# Fitting a minibinder to a DUF86 domain-containing protein

The starting design is a helical minibinder of 74 residues that lays its second and third helices against a DUF86 domain-containing protein from the Parcubacteria group. None of these binders has been made or assayed, so all structures and binding effects are computed.

Target sequence: MSPKTARILKTIDELENYLAKLTKSQKYSLADFKQDWHIYYSVERLLQLSIESIIEIGEMVIGLAKLKKPEIYRETFDILAEAGIINLTLALKLQRLTEFRNKLVHAYSTLPLERIYQIYTKDFECIPKFVSSIRKFLTSHNV

Starting binder: SSEDEEAIQKKIEKLLRQLLKNDDSGGGDDEEADKLLEELIDIVNNMSPDEQKRFVKVRRRLRREHYRRQQAQQ

Computed backbone of the complex, before any changes:
Amino acid sequence: MSPKTARILKTIDELENYLAKLTKSQKYSLADFKQDWHIYYSVERLLQLSIESIIEIGEMVIGLAKLKKPEIYRETFDILAEAGIINLTLALKLQRLTEFRNKLVHAYSTLPLERIYQIYTKDFECIPKFVSSIRKFLTSHNV
Amino acid sequence: SSEDEEAIQKKIEKLLRQLLKNDDSGGGDDEEADKLLEELIDIVNNMSPDEQKRFVKVRRRLRREHYRRQQAQQ
């Protein structure tokens, strides 16, 4: 196993740990988010960490596959989709998550918890789909 | 038909440009971004693999033009 492949798999393992915690949180309603700051703060942080891992994995896969480096980081998922590593619908949803993450890292902006809940409920399934797509690619690449 | 394909292509480019413009706005446009994305996904779900390849190339071209234009304005 190459050092690059090993690093990608380690980052996937970290992402899967975040996903396990997010999955436990899916039983909570918007009202639960409003009543318990532990719930919404934990989900917000887990989403941020998950999205950051997805971006890092995408960039590492571009390097591993020897694809042309993006001129702007927002091209990462388009490059993966063009190469057939992820499907186009998934690329579009992942790009949406990237814009959400950009808003989270602006120190002077606080997203309403309703927005966090919408992202979590609307786009959650794209995260495990990304993991599955990358694992399939790594298996095919190492044959 | 050819007219339907041309109309779909124009709609795709319009939606992509609208989404790029919305990304320049503040966080108050999240609902519009979600609506635009849902429309794009509906179109993409009906695309052939060849149509999807063309879509990605158009999206990358439009995104690069957009950010090049922003750099020129600064």
């Amino acid at each position: 196993m190459s050092p690059k492949t090993a690093r990608i798999l380690k980052t996937i393992d970290e992402l899967e740990n975040y996903l396990a915690k997010l999955t436990k949180s899916q039983k909570y309603s918007l009202a639960d988010f409003k009543q318990d700051w532990h719930i919404y703060y934990s989900v917000e942080r887990l989403l941020q960490l998950s999205i950051e891992s997805i971006i890092e994995i995408g960039e590492m896969v571009i390097g591993l596959a020897k694809l042309k480096k993006p001129e702007i980081y927002r091209e990462t998922f388009d490059i993966l989709a063009e190469a057939g590593i992820i499907n186009l619908t998934l690329a579009l949803k992942l790009q949406r998550l990237t814009e959400f993450r950009n808003k989270l890292v602006h120190a002077y902006s606080t997203l309403p918890l309703e927005r966090i809940y919408q992202i979590y409920t609307k786009d959650f399934e794209c995260i495990p789909k990304f993991v599955s797509s990358i694992r399939k690619f790594l298996t095919s690449h190492n044959v | 038909s050819s007219e339907d394909e041309e109309a779909i292509q124009k709609k795709i480019e319009k939606l992509l440009r609208q989404l790029l413009k919305n990304d320049d706005s503040g966080g108050g446009d999240d609902e519009e971004a979600d609506k635009l994305l849902e429309e794009l996904i509906d179109i993409v779900n009906n695309m052939s693999p060849d149509e999807q390849k063309r879509f990605v190339k158009v999206r990358r071209r439009l995104r690069r033009e957009h950010y090049r234009r922003q750099q020129a304005q600064q």

On binder helix 2, D30 and D34 face a basic patch around target R96 and R115. On helix 3, arginines face the target's acidic E71, E75, D78 and E82. Nonpolar side chains from both helices gather around target L88 and L92. Each variant is built on and compared with the incumbent, the best design so far.

## The loop and the nonpolar centre

Problem 1. What does G27->N do in the binder loop leading into helix 2?

Solution. Predicted binding stays about the same, so the starting design remains the incumbent. G27 only grazes target K103, and the asparagine finds no lasting partner for its amide.

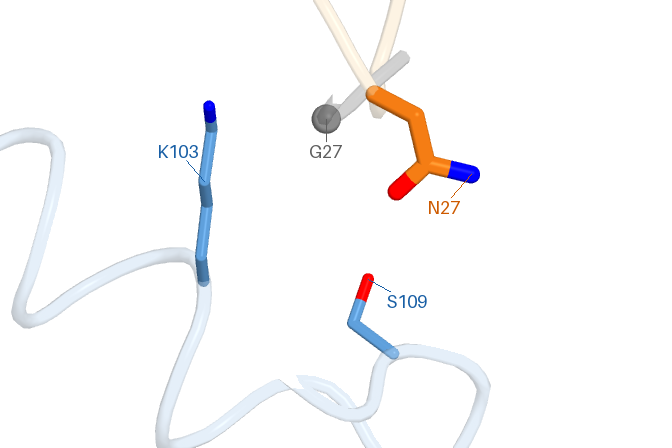
G27->N near target K103 and S109, with the old side chain in gray, the new one in orange and target residues in blue. Only one of the repeated predictions is pictured each time, with dashes for its possible hydrogen bonds; the discussion ignores those that don't recur across predictions.

Problem 2. How does the binder fare with L37->W on helix 2?

Solution. There is no clear change in predicted binding, and L37 stays. The leucine rests against target L92 and R96. Tryptophan keeps these neighbours, reaches target Q95 and hydrogen-bonds to target E99. Elsewhere, binder D23 and R59 gain polar contacts while V56 loses touch with target D78. The contacts do not explain why the wider footprint brings no benefit.

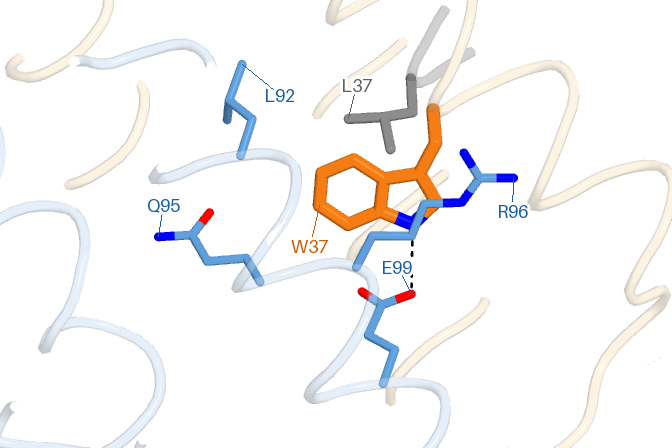
L37->W among target L92, Q95, R96 and E99.

Problem 3. What follows when F55->H exchanges one ring for another on binder helix 3?

Solution. The substitution is predicted to weaken binding and is dropped. F55 lies against target L88 and L92, whereas histidine makes no stable contact with the target. A smaller, more polar ring is probably a poor match for leucines, which offer its nitrogens no side-chain hydrogen bonds.

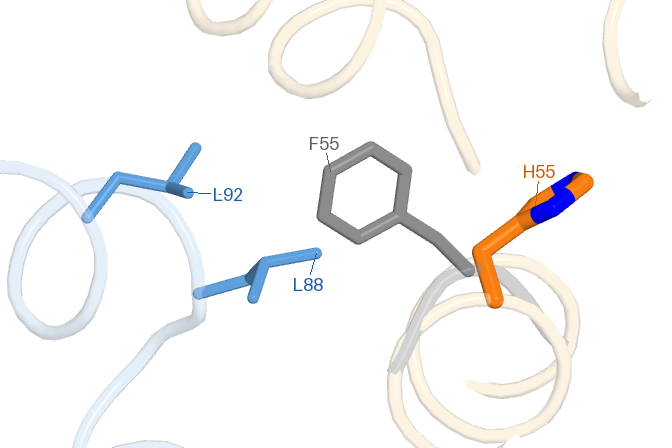
F55->H beside target L88 and L92.

Problem 4. One binder residue further along, what is the effect of V56->I?

Solution. It is predicted to strengthen binding, and this variant becomes the incumbent. Valine touches target D78, E82 and L88; isoleucine keeps them and also reaches target A81. The added carbon plausibly fills a small gap while preserving the branched shape that already fits.

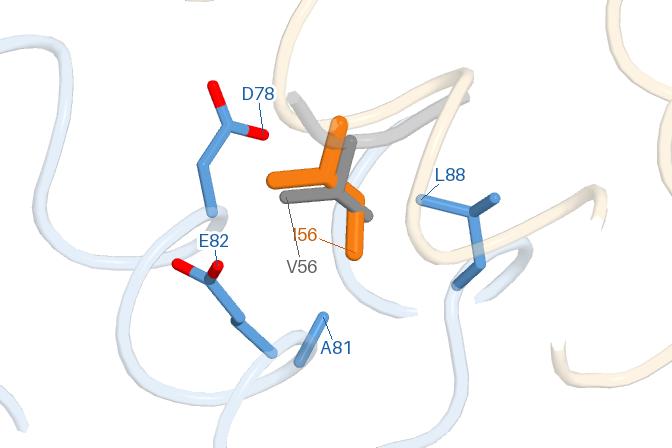
V56->I with target D78, A81, E82 and L88.

Problem 5. Does I41->L on binder helix 2 make a difference?

Solution. Modelled binding is essentially unchanged, and I41 is retained. Both isomers contact target T89 and K93, and leucine adds target L92. Meanwhile binder D34 loses a hydrogen bond to target Q118, and binder R64 stops resting on target E71, so gains and losses may cancel.

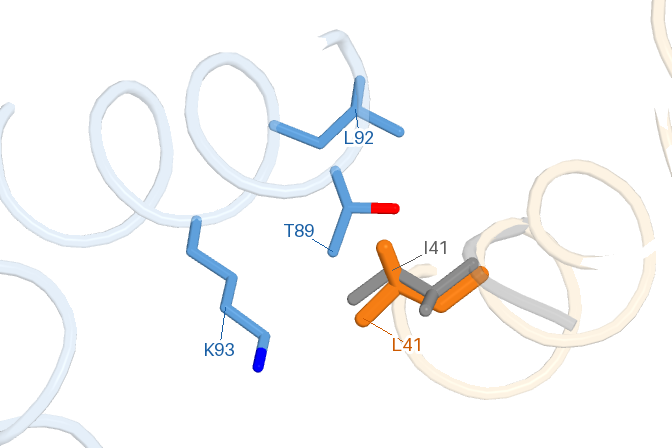
I41->L next to target T89, L92 and K93.

## The charged flanks and the helix faces between them

Problem 6. What happens when R64->L removes a charge from binder helix 3?

Solution. The prediction is about level with the incumbent, which stands. Arginine forms salt bridges with target E71 and E75, while leucine simply lies against them. Binder Y67 also loses its hold on target R74. These salt bridges may be worth little overall, as is common where water competes for the charges.

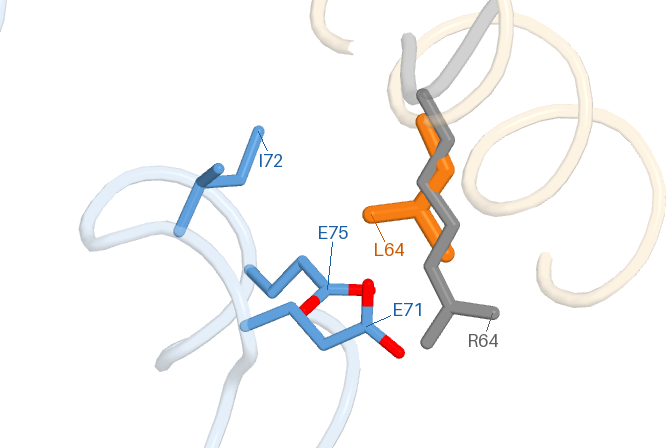
R64->L alongside target E71, I72 and E75.

Problem 7. Back in the binder loop, what comes of G26->A?

Solution. Expected binding hardly moves, and the glycine stays. G26 has only a fleeting contact with target K103, and alanine has no persistent contact at all. The added methyl group appears neither to obstruct the target nor to engage it.

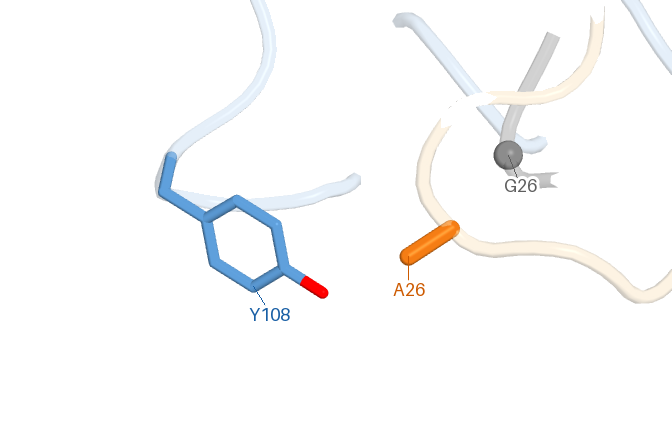
G26->A shown with target Y108.

Problem 8. How does K57->M on binder helix 3 compare with the incumbent?

Solution. The two are predicted to bind about equally, so K57 is kept. The lysine merely brushes target E82, and methionine settles against nothing on the target. Although it adjoins binder I56, one step along a helix turns a side chain by about 100 degrees, probably enough to place it at the margin.

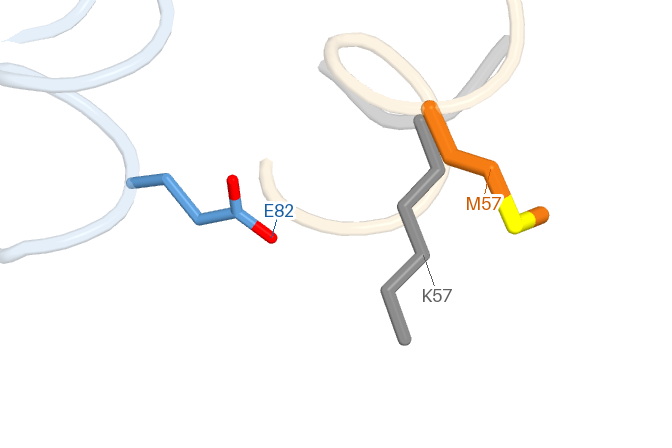
K57->M near target E82.

Problem 9. What is the result of D30->Q, near the start of binder helix 2?

Solution. Binding is predicted to weaken, and the incumbent keeps D30. The aspartate forms salt bridges with target R96, K103 and R115, along with a backbone hydrogen bond to R96. Glutamine retains only the packing against R115. The likely reason is charge: a neutral amide cannot offset a cluster of positive side chains as a carboxylate can.

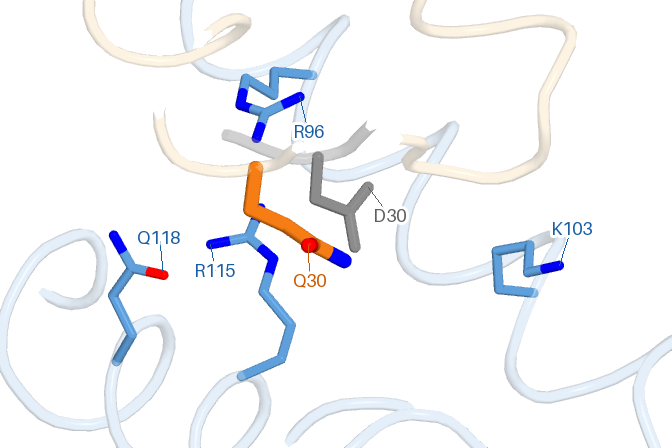
D30->Q amid target R96, K103, R115 and Q118.

Problem 10. What if I41->V on binder helix 2 is combined with F55->M and K57->M on helix 3?

Solution. Together they are predicted to weaken binding, and none is carried forward. V41 still contacts target T89 and K93, and M57 now leans on target E82. M55 touches target L88 but lacks the phenylalanine's contact with target L92. Binder R60 also loses its salt bridge to target E75, and binder R64 its packing on target E71. Poorer coverage of the leucines would agree with the result for F55->H, but this variant cannot single out a cause.

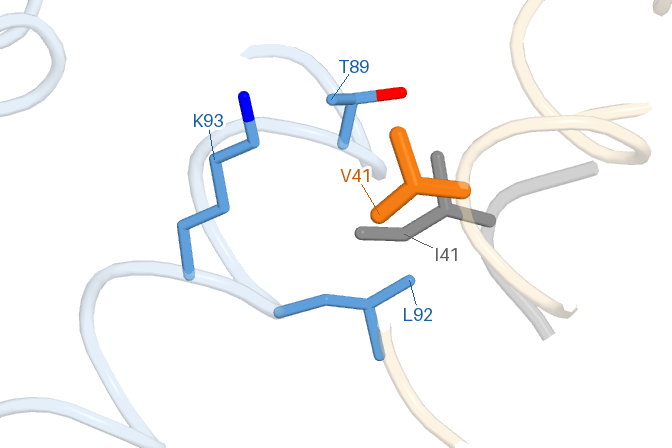
I41->V with target T89, L92 and K93.

Problem 11. How does the binder respond to D30->Q and V44->W on helix 2, together with F55->S on helix 3?

Solution. This combination is predicted to weaken binding greatly and is discarded. The variant has no reliable placement on the target, so its contacts cannot be read. It gives up both the charge facing the target's basic patch and the ring covering target L88 and L92. Tryptophan may also crowd the spot where binder V44 meets target L88, though its share is unknown.

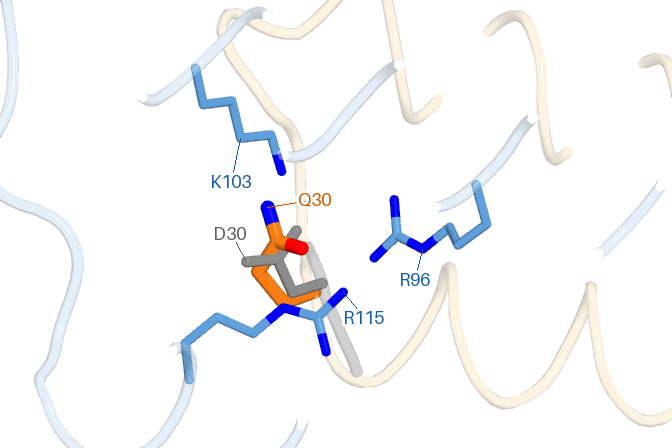
D30->Q with target R96, K103 and R115, the variant being overlaid on the earlier design's pose.

## The far end of helix 3 and the edges of the site

Problem 12. Near the binder's C-terminus, what does R68->N change?

Solution. Predicted binding is much as before, and R68 remains. The arginine pairs with target E71, whereas asparagine has no steady partner, and binder Y67 lets go of target R74. As with R64->L, a salt bridge at this end seems dispensable.

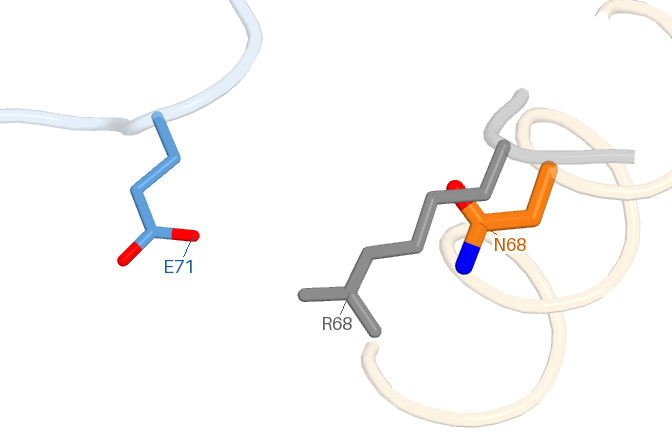
R68->N beside target E71.

Problem 13. What does R64->P do on binder helix 3?

Solution. The substitution is predicted to weaken binding sharply, and the incumbent stands. The salt bridges to target E71 and E75 vanish, and proline only skims target R74. Binder R63 loses its packing on target I72 and R74, and binder D34 its hydrogen bond to target Q118. Leucine gives up the same salt bridges without a clear cost, which points to the backbone: proline lacks the amide hydrogen a helix needs and probably distorts this one.

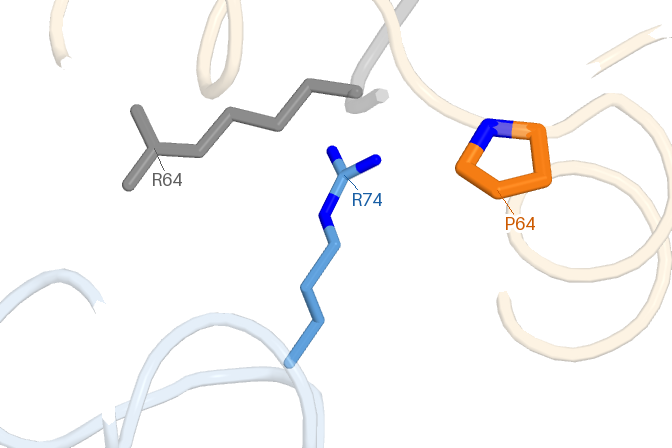
R64->P near target R74, with the old binder overlaid on the new pose.

Problem 14. What is the net effect of I41->L on binder helix 2 with R59->K and R60->N on helix 3?

Solution. Computed binding is about even, so the set is not adopted. L41 again adds target L92. K59 preserves the arginine's salt bridge to target D78 and contact with target L92, and hydrogen-bonds to target Q95. N60 gives up salt bridges to target E75 and E82 and scarcely reaches D78. Each change may be minor, or they may offset one another.

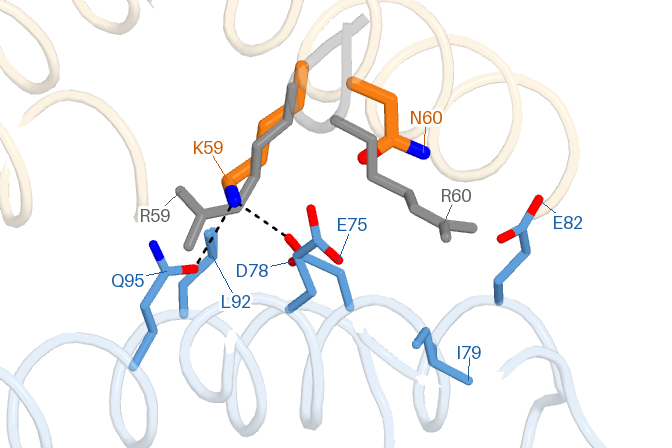
R59->K and R60->N facing target E75, D78, I79, E82, L92 and Q95.

Problem 15. What happens when G27->D puts a negative charge in the binder loop?

Solution. No real shift in binding is predicted, and G27 is kept. In this incumbent the glycine makes a backbone hydrogen bond to target K103. Aspartate makes no lasting contact, while binder R60 picks up target I79. An acid near the basic patch apparently adds little unless it is positioned to pair with it.

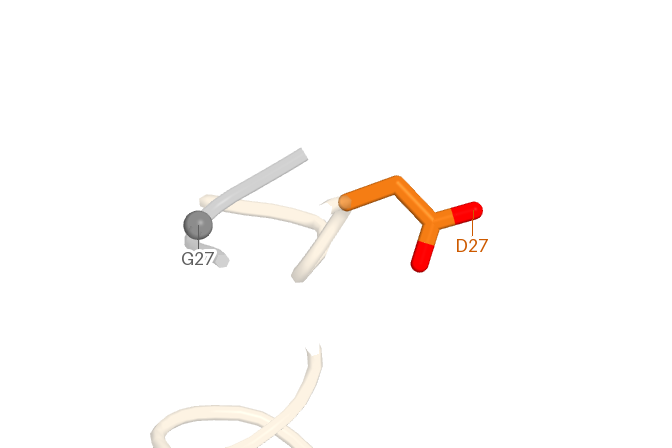
G27->D with the old binder overlaid on the new pose and no target residue close enough to draw.

Problem 16. With one substitution on each binder helix, how do L19->Y, A33->Q and R59->K fare?

Solution. They are predicted to strengthen binding, and all three enter the new incumbent. L19 has no stable target contact, but tyrosine hydrogen-bonds to target E99. Q33 lies against target R96, which alanine hardly reaches, and K59 keeps the arginine's contacts with target D78 and L92. Binder D23 gains a salt bridge to target R74 as binder Y67 releases that residue. Longer reach at positions 19 and 33 is a plausible explanation, but no substitution here is tested alone.

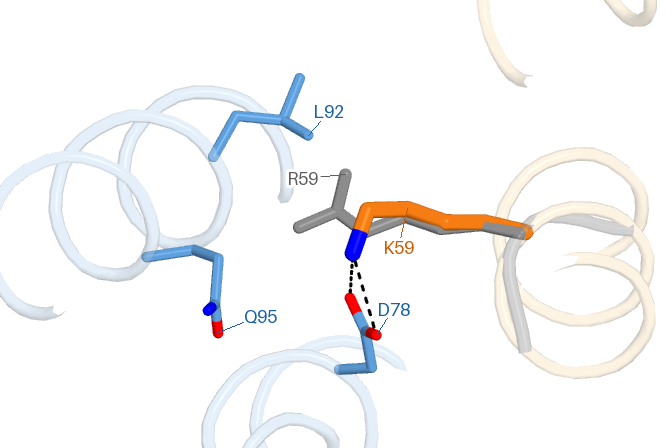
R59->K with target D78, L92 and Q95.

Problem 17. What comes of reversing a charge on binder helix 3 with R63->D?

Solution. The reversal is predicted to strengthen binding, and the variant takes over as incumbent. R63 touches target I72 and R74, placing its positive charge close to that of R74. Aspartate forms a salt bridge with R74 instead, although it sits near the like-charged target D78. Elsewhere, binder K59 gains a hydrogen bond to target Q95, and binder Y19 and R60 settle against target E99 and E75, respectively. Turning repulsion into attraction at R74 probably outweighs the cost near D78.

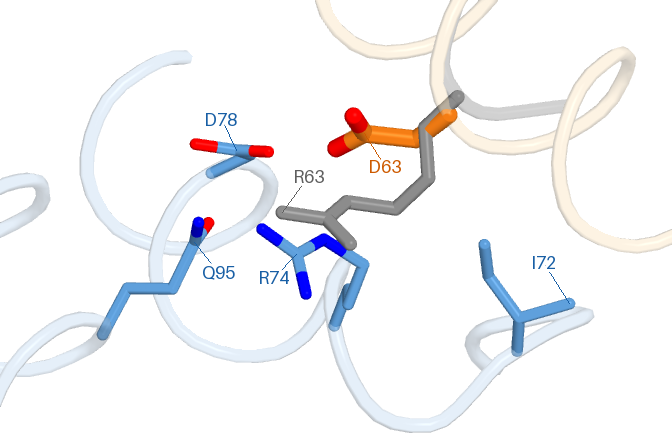
R63->D among target I72, R74, D78 and Q95.

## The interface as a whole

The best design carries L19->Y, A33->Q, V56->I, R59->K and R63->D. It is predicted to bind far more strongly than the starting design, and its interface is modelled with confidence.

Final binder: SSEDEEAIQKKIEKLLRQYLKNDDSGGGDDEEQDKLLEELIDIVNNMSPDEQKRFIKVKRRLDREHYRRQQAQQ

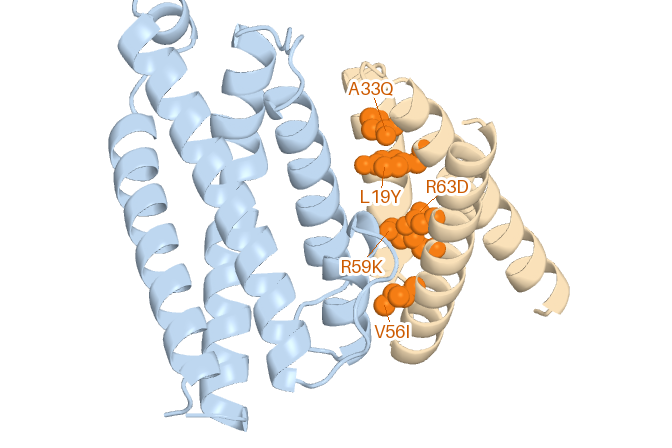
The final complex, with the target in pale blue, the binder in pale orange and side chains that differ from the start as orange spheres.

At the centre, the predictions favor close nonpolar coverage of target L88 and L92, with phenylalanine at binder position 55 and an isoleucine at 56 that extends to target A81. Binder L37, I41 and V44 complete this surface, though extra contacts at 37 or 41 bring no clear gain.

On the flanks, they favor charges matched to their immediate neighbours. Binder position 30 needs an acid for target R96, K103 and R115. Position 63 prefers aspartate to arginine beside target R74, even though the surrounding surface is acidic, while either lysine or arginine at binder position 59 pairs with target D78. Binder Y19 and Q33, reaching target E99 and R96, are favored as a set with K59.

Binder positions 26, 27, 57, 64 and 68 tolerate at least some change. The things to avoid are a small or polar side chain at 55, loss of the negative charge at 30, and proline within the stretch of helix 3 that meets the target.